# Single replacements in an antibody against a nucleotidyl transferase domain

The starting design is an antibody Fv modelled against a polymerase nucleotidyl transferase domain-containing protein, where it sits across a patch of helices, strands and loops. Every structure and outcome here is a computational prediction, and none comes from an assay.

Target: MLTHDLIQAAVQKLVALAHPTRVILFGSYARGEAGEDSDIDLLVVEPRVENRGAEMVRLRRAIGRVGTGVDVLVYSEEEVARRGQVPGTVIYWALREGKTLYDARA

Starting design: VH: QVQLVQSGAEVKKPGASVKVSCKASGYTSRYVFTNWMRQAPGQGLEWMGWIMKTFAYKKYADKFQGRVTFTLDTSISTAYMELSRLRSDDTAVYYCARQDMLEGVVDYWGQGTLVTVSS VL: DVVMTQSPLSLPVTLGQPASISCRSSQSLEESEEDIYLHWYLQKPGQSPQLLIYKASNRASGVPDRFSGSGSGTDFTLKISRVEAEDVGVYYCMQDIQFPYTFGQGTKLEIK

A model of the two together, with the target as the first chain:
């Protein structure tokens, strides 16, 4: 299965499970620099997040391993607004260098 | 348990270079900065910059721009800091420290590496 | 650069008594009540720094509850309710809201 198809399948599962406002691909796959050992890095932005750790486990478990590792980070829209301007956060770099694969508001 | 183990003390002459290693173990997240700090004898702490694995991004403090290089060898979980054109005022203990990008906090430090620059 | 100013720089304390350390930043370290980019470290004699308090008020794992942090905006305080012998060392505040990351000058706590 092609890398694009694997990413799209993961995004479709995430949208169905989390009803996110956005899903953003970042890291090596977003840069076109992925190698054989590279994980797919996804930022899932949800309207509200009550327990980030539990939500990340739930989503990672549901996606599983799809030919390569998939890593899922979860933040609320409010957290993204607050932290997205601080360069020491993953959110900042995902927004700056990532590719939006799903946007419920678009 | 997160642990950062640094290479041993070094004595250098002015004009030389030094390369300090920082081997990490116990990491559970791939979203980690390796920060580098230094502390001159009897002085406070000074941030030198960072390197992150996920984006291959590096940031050097302006004071060290052009003299410092950060690298990673991910196969052995080791970060490196190389400082060139050493001067006597580069004598310091050099620390690596982990910053978890998810929580954004510098939380674990290596034991430090004393670098002495003297003629 | 964000300038971090600690007070006092030297803090002799009687064992069992409270201690208080002030840290002031040249600009706000607060994006929200939950996102305060001010942290405290303790460097015990001969050791590397250890995280003590993060985001102004949260104790790091294993830190006794006699340590507490407070403050907002540009003014922050670290308090020790009852100083113990193991608390001796240099306390640093640190900001990571922007590059370069900067530290206060350090406060040396010692038992008098």
């Amino acid at each position: 299965m092609l890398t694009h198809d694997l990413i799209q399948a993961a995004v479709q599962k995430l949208v169905a499970l989390a009803h996110p406002t956005r899903v953003i691909l970042f890291g090596s796959y977003a840069r076109g620099e992925a190698g054989e050992d590279s994980d797919i890095d996804l930022l899932v932005v949800e309207p509200r997040v009550e327990n980030r750790g539990a939500e990340m486990v739930r989503l990672r478990r549901a996606i599983g391993r799809v030919g390569t590792g998939v890593d899922v980070l979860v933040y609320s829209e409010e957290e993204v607004a607050r932290r997205g301007q601080v360069p020491g956060t993953v959110i900042y770099w995902a927004l700056r260098e990532g590719k939006t694969l799903y946007d419920a508001r678009a | 348990q997160v642990q950062l183990v640094q290479s041993g003390a070094e004595v250098k002459k002015p004009g030389a270079s030094v390369k300090v290693s920082c081997k990490a173990s116990g990491y559970t997240s791939r979203y980690v900065f390796t920060n580098w700090m230094r502390q001159a004898p009897g002085q406070g702490l000074e941030w030198m910059g960072w390197i992150m694995k996920t984006f291959a991004y590096k940031k050097y403090a302006d004071k060290f721009q052009g003299r410092v290089t950060f690298t990673l060898d991910t196969s052995i979980s080791t970060a490196y800091m190389e400082l060139s054109r050493l001067r006597s005022d580069d004598t310091a203990v050099y620390y690596c420290a982990r910053q978890d990008m998810l929580e954004g906090v510098v939380d674990y430090w290596g034991q430090g590496t004393l670098v002495t620059v003297s003629s | 650069d964000v300038v971090m100013t600690q007070s006092p720089l030297s803090l002799p304390v009687t064992l069992g008594q409270p201690a208080s350390i002030s840290c002031r930043s040249s600009q706000s370290l607060e994006e929200s009540e939950e996102d305060i980019y001010l942290h405290w470290y303790l460097q015990k004699p001969g050791q590397s720094p250890q995280l003590l308090i993060y985001k102004a008020s949260n104790r790091a794992s294993g830190v006794p509850d006699r340590f507490s942090g407070s403050g907002s905006g540009t003014d922050f305080t670290l308090k020790i309710s009852r100083v113990e012998a193991e608390d001796v060392g240099v306390y640093y505040c640190m900001q990571d809201i922007q590059f370069p990351y900067t530290f206060g000058q350090g406060t040396k706590l010692e038992i008098k």

Antibody residues carry H: for the heavy chain or L: for the light chain, and residues without a prefix belong to the target. Numbering runs sequentially along each chain, without following an antibody scheme.

In CDR-H1, H:Arg30 forms salt bridges with Asp39 and Asp41, while H:Tyr31 lies against Phe26 and Leu73. CDR-H2 gathers around Trp93, and CDR-H3 covers Val90 and its neighbours. On the light chain, L:Glu34 pairs with Arg82, L:Asp35 pairs with Arg82 and Arg83, and L:Tyr37 and L:Phe99 rest on Val86 and Pro87, respectively. Each step makes one replacement in the current lead, the best design so far.

1. Is the L:S32R variant a poorer binder than the starting design? Yes, it is predicted to be poorer. L:Ser32 lies against Arg82 and hydrogen-bonds to it, whereas the arginine variant cannot be placed reliably on the target. A plausible reading is that it trades a small polar partner for a long, positive side chain next to another positive charge. The serine stays.

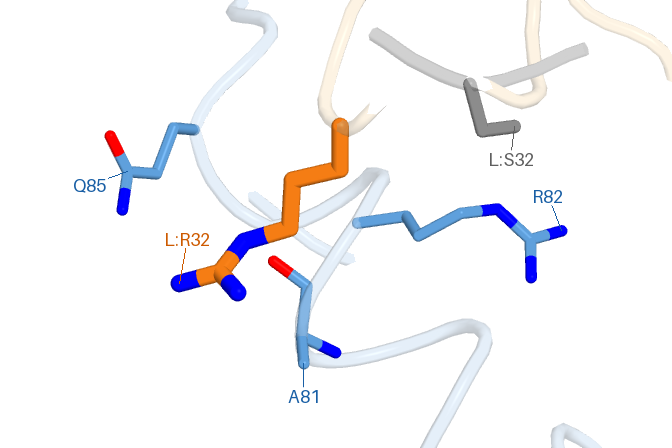
L:S32R is laid onto the earlier design's pose, with the old side chain gray, the new one orange, and target residues Ala81, Arg82 and Gln85 blue. Only one of the repeated predictions is pictured each time, with dashes for its possible hydrogen bonds; the text follows the consensus of the predictions, so the two can differ.

2. Does L:E31Q improve complementarity at the interface? No, predicted binding is essentially unchanged. L:Glu31 only grazes Arg82 and Val86, and glutamine, similar in shape but neutral, settles against Val86. The negative charge seems to contribute little here despite the nearby arginine. The starting design remains the current lead.

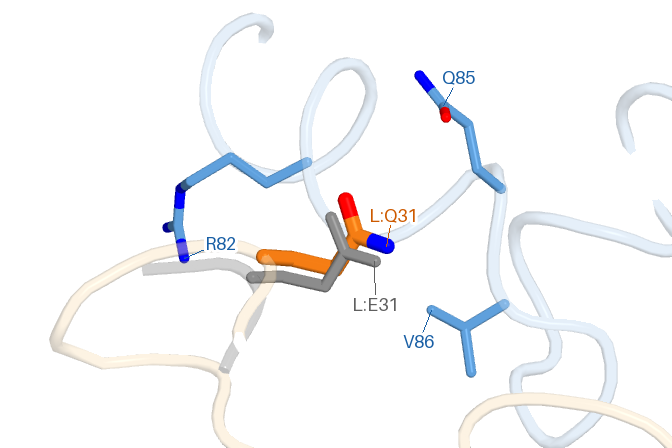
L:E31Q is shown with Arg82, Gln85 and Val86.

3. Does H:L102Y give better affinity than the current lead has? No, computed affinity is far poorer. H:Leu102, in CDR-H3, rests on Leu73 and Val90 and makes a backbone hydrogen bond to Tyr75. With tyrosine, no dependable binding arrangement emerges. Its large, rigid ring may be hard to fit here, though there are no trustworthy new contacts to confirm that. The leucine is kept.

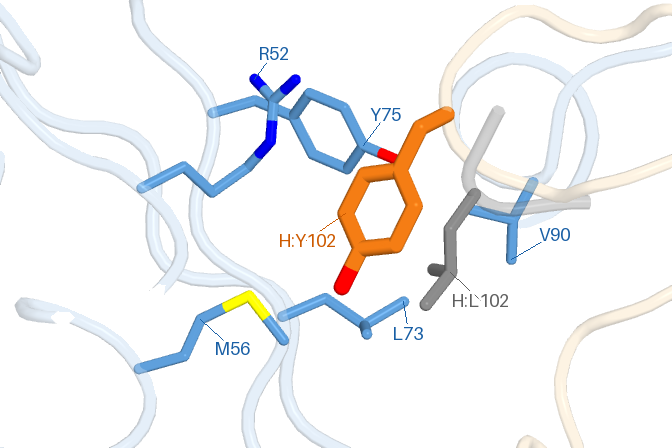
H:L102Y is shown among Arg52, Met56, Leu73, Tyr75 and Val90.

4. After H:Y31V, how well does the antibody bind? Probably far less well than before, according to the prediction. H:Tyr31 presses against Phe26 and Leu73 while hydrogen-bonding to Asp41 and Asp71, so it serves both the nonpolar and the acidic parts of this site. The valine variant's position on the target is uncertain. Valine has neither the ring's reach nor its hydroxyl, which likely explains the loss, and the tyrosine stays.

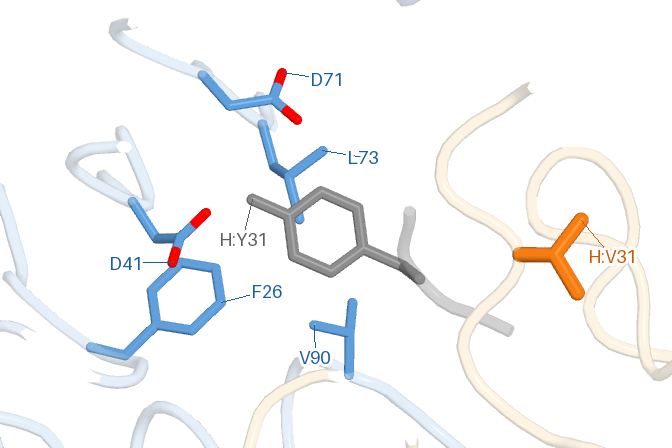
H:Y31V is laid onto the earlier design's pose beside Phe26, Asp41, Asp71 and Leu73.

5. What consequence does H:L102A have for binding? Modelled binding becomes much weaker. As with tyrosine, the complex has no convincing geometry. Alanine is probably too short to reach Leu73 and Val90 as leucine does, and it offers no polar group that could make other contacts in exchange. The current lead is unchanged.

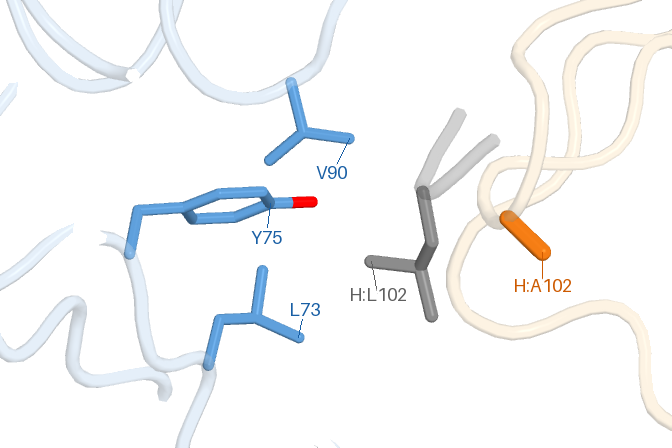
H:L102A is shown with Leu73, Tyr75 and Val90.

6. If L:E31V goes into the antibody, is the complex more or less stable? It is predicted to be more stable. Where glutamate merely brushes Arg82 and Val86, valine packs against Arg82. Since glutamine also removes the charge and brings no gain, the benefit probably comes from a compact nonpolar group meeting the arginine, whose side chain has a hydrocarbon stem as well as a charged tip. L:E31V is carried forward.

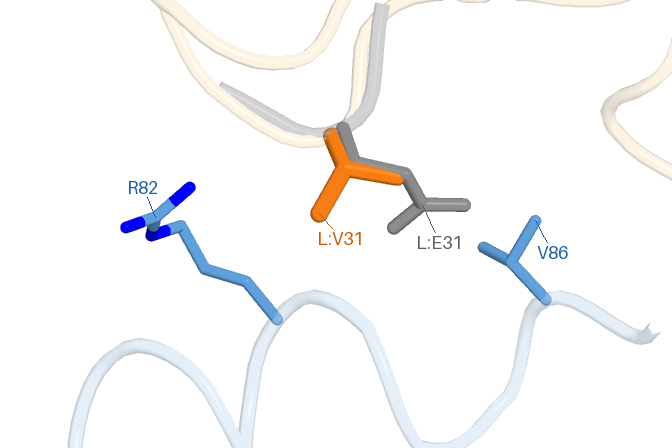
L:E31V is shown beside Arg82 and Val86.

7. Is the H:Y57K variant a poorer binder than the current lead? No, it is predicted to be a far better one. H:Tyr57, in CDR-H2, lies against Trp93 and Glu97. Lysine keeps both contacts and adds a salt bridge with Glu97, while nearby H:Thr54 gains contact with Phe26 and H:Phe55 with Ala94. Lysine seems to suit both partners, offering a carbon chain to the ring and a positive tip to the acid, and the added packing may help too. H:Y57K joins L:E31V in the current lead.

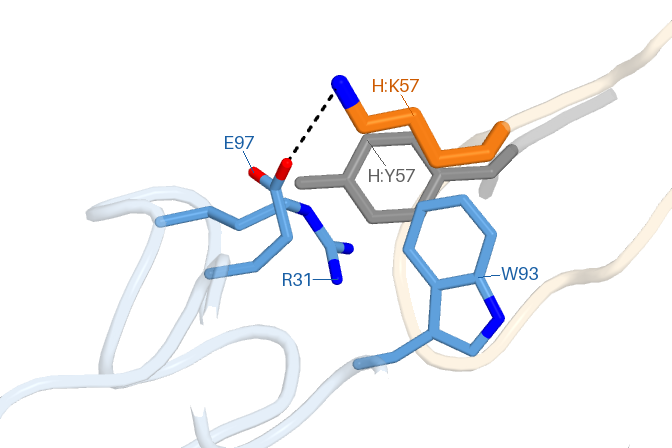
H:Y57K is shown with Arg31, Trp93 and Glu97.

8. Does H:G104N improve the fit with the target? No, computed binding stays about the same. H:Gly104, in CDR-H3, hardly reaches Gly88 and Thr89. Asparagine rests on both, and H:Leu102 picks up contact with Val90. Touching more of this target loop brings no clear benefit, so the glycine stays.

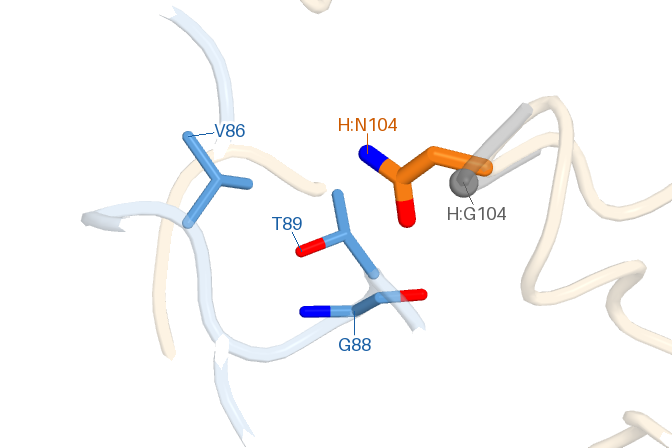
H:G104N is shown beside Val86, Gly88 and Thr89.

9. Does H:M101I give better affinity than the current lead has? No, expected affinity is about equal. H:Met101, also in CDR-H3, lies on Thr89 and Val90, and its backbone hydrogen-bonds to that of Val90. Isoleucine preserves all of this and adds Gly88, with H:Leu102 again gaining Val90. Either hydrophobic side chain appears adequate, and the methionine is retained.

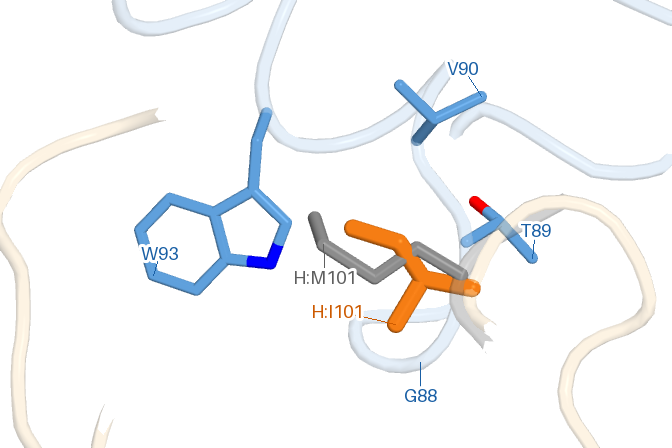
H:M101I is shown with Gly88, Thr89, Val90 and Trp93.

10. After L:Y101L, how well does the antibody bind? Probably better than before, the prediction says. L:Tyr101, in CDR-L3, only skims Gly88, and leucine makes no lasting contact with the target at all, so its own contacts do not explain the gain. L:Phe99 now packs against Gly88, however, suggesting that the smaller side chain lets a neighbour settle in. L:Y101L is added to the current lead.

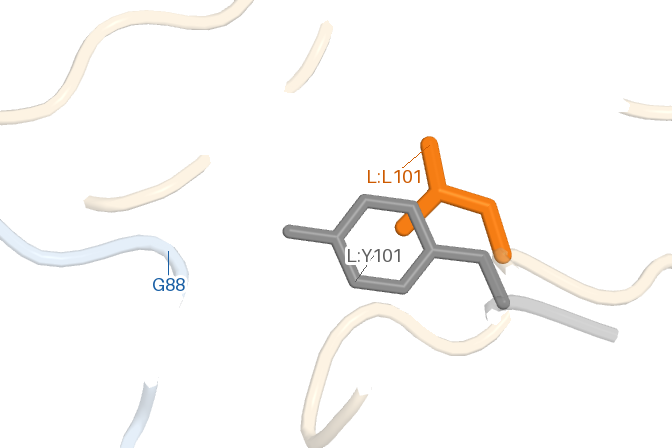
L:Y101L is shown with Gly88.

11. What does H:F55Q do to binding? Predicted binding becomes weaker. H:Phe55, in CDR-H2, is bedded among Phe26, Val90, Trp93, Ala94 and Glu97. Glutamine still rests on Trp93 and hydrogen-bonds to Glu97 and the Gly27 backbone, but gives up the remaining packing. Elsewhere, H:Tyr31 gains Val90 and H:Phe33 gains Trp93, while H:Ala56 loses Arg31. The new contacts apparently cannot make up for taking a ring out of a largely nonpolar site, and the phenylalanine stays.

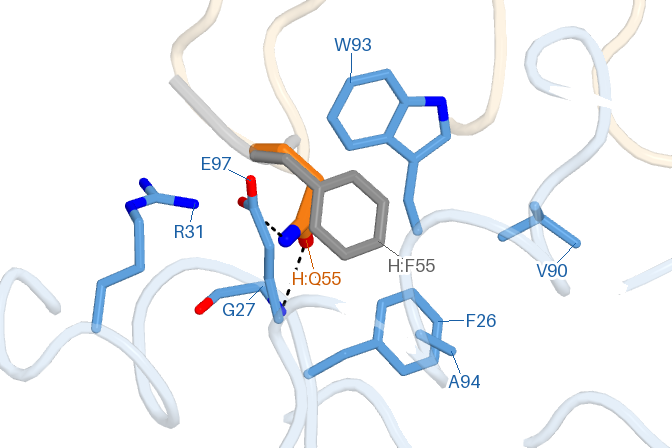
H:F55Q is shown among Phe26, Gly27, Val90, Trp93, Ala94 and Glu97.

12. With H:T54I in place, is the complex more or less stable? It is modelled as about equally stable. Threonine and isoleucine both touch Phe26 from this CDR-H2 position, and both keep the backbone hydrogen bond to Arg31. The threonine hydroxyl therefore looks dispensable, but the extra hydrocarbon earns nothing clear. The current lead stands.

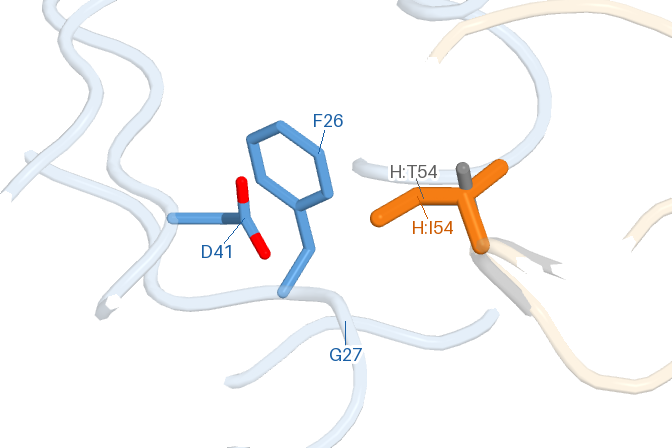
H:T54I is shown with Phe26, Gly27 and Asp41.

13. Is the H:L102D variant a poorer binder than the current lead? No, it is predicted to be roughly equivalent. Leucine's packing against Leu73 and Val90 gives way to a salt bridge with Arg52, a hydrogen bond to Tyr75 and a backbone hydrogen bond to Arg83, while H:Arg30 loses its salt bridge with Asp39. Aspartate seems to compensate through polar contacts in a way that alanine and tyrosine do not, although those two go into an earlier design. The leucine is kept.

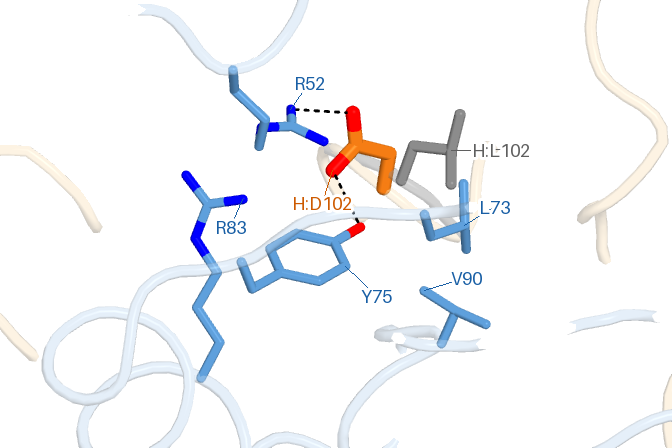
H:L102D is shown among Arg52, Leu73, Tyr75, Arg83 and Val90.

14. Does L:I97R improve complementarity at the interface? No, modelled binding is much the same. L:Ile97, in CDR-L3, makes only glancing contact with Val86 and Pro87. Arginine leans on Val86 and hydrogen-bonds to the Gln85 backbone, but the cost of ordering a long, flexible side chain may cancel that benefit. The isoleucine stays.

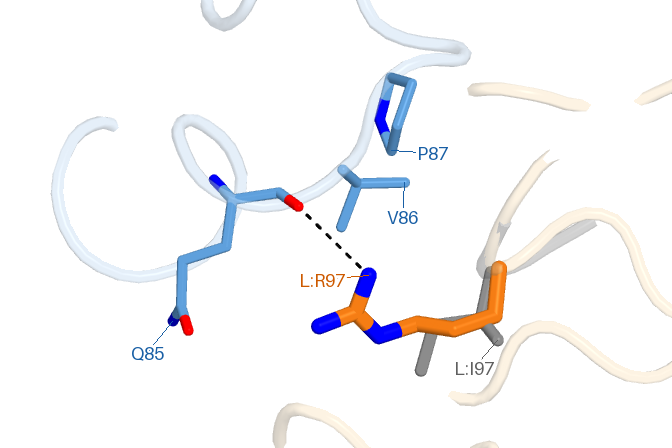
L:I97R is shown beside Gln85, Val86 and Pro87.

15. Does H:G104S give better affinity than the current lead has? No, computed affinity is about equal. Serine sits against Gly88, which glycine scarcely reaches. Together with the asparagine result, this suggests that the position has room for a modest polar side chain but no need for one. The replacement is not carried forward.

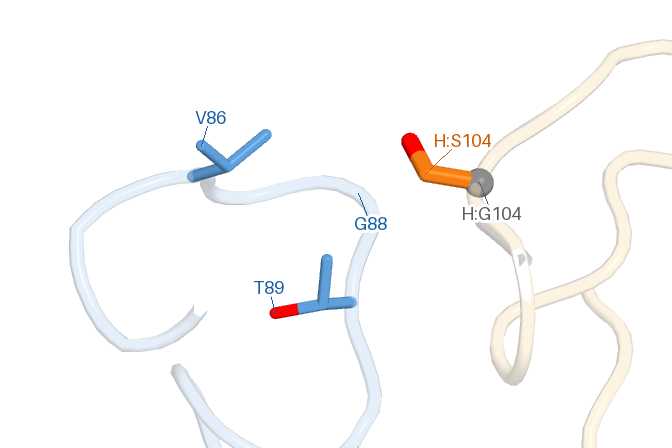
H:G104S is shown with Val86, Gly88 and Thr89.

16. After L:I97W, how well does the antibody bind? Probably less well than before, going by the prediction. Tryptophan packs against Val86, which isoleucine only brushes, but it lacks arginine's hydrogen bond, and H:Arg30 loses its salt bridge with Asp39. That bridge also disappears with H:L102D at no net cost, so it may not be the whole explanation. The bulky ring may shift the fit while offering too little in return. The isoleucine remains.

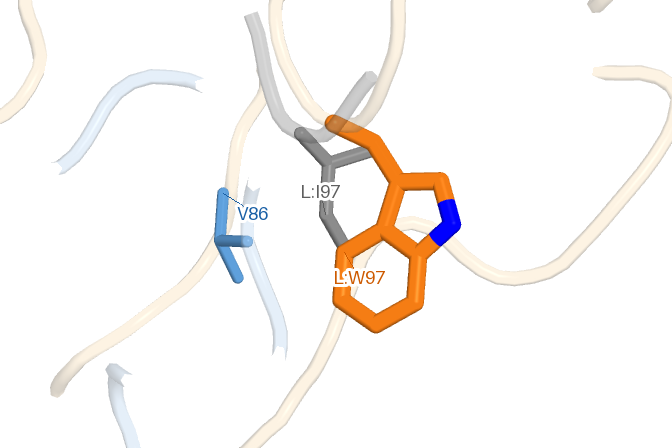
L:I97W is shown beside Val86.

The best design of the series is L:E31V + H:Y57K + L:Y101L. It is predicted to bind far better than the starting design, and its interface is modelled with confidence.

Final design: VH: QVQLVQSGAEVKKPGASVKVSCKASGYTSRYVFTNWMRQAPGQGLEWMGWIMKTFAKKKYADKFQGRVTFTLDTSISTAYMELSRLRSDDTAVYYCARQDMLEGVVDYWGQGTLVTVSS VL: DVVMTQSPLSLPVTLGQPASISCRSSQSLEVSEEDIYLHWYLQKPGQSPQLLIYKASNRASGVPDRFSGSGSGTDFTLKISRVEAEDVGVYYCMQDIQFPLTFGQGTKLEIK

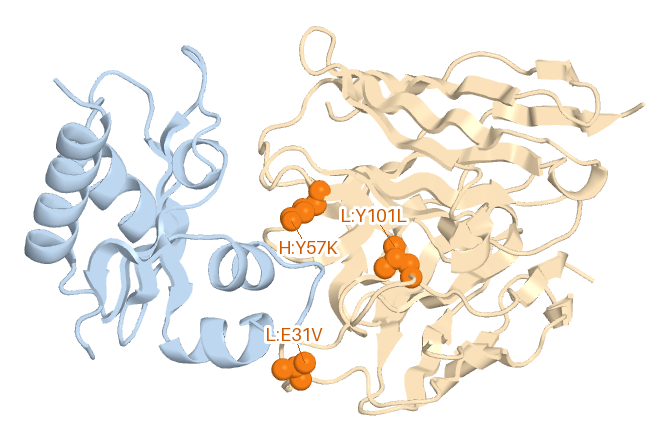
The whole final complex is shown with the target pale blue, the antibody pale orange and the side chains that differ from the start as orange spheres.

So what does this target want from a binder? The predictions favor aromatic anchors on the heavy chain: H:Tyr31, with its ring on Phe26 and Leu73 and a hydrogen bond to Asp41, and H:Phe55, among Phe26, Val90 and Trp93. They strongly favor lysine over tyrosine at H:57, where it can lie on Trp93 and pair with Glu97. Position H:102 does best with either leucine for Leu73 and Val90 or aspartate for Arg52 and Tyr75.

On the light chain, the predictions favor meeting Arg82 with a compact nonpolar valine at L:31 and a small hydrogen-bonding serine at L:32. They also prefer leucine at L:101, probably for an indirect reason. The salt bridges from H:Arg30 to the target's aspartates and from L:Asp35 to Arg82 and Arg83 are present in the final model, though no step tests them directly. Positions H:54, H:101 and H:104 accept the replacements tried without a clear gain.

The choices to avoid, on these predictions, are trading the aromatic anchors for valine at H:31 or glutamine at H:55, putting alanine or tyrosine at H:102, setting an arginine against Arg82 at L:32, and placing a bulky tryptophan at L:97.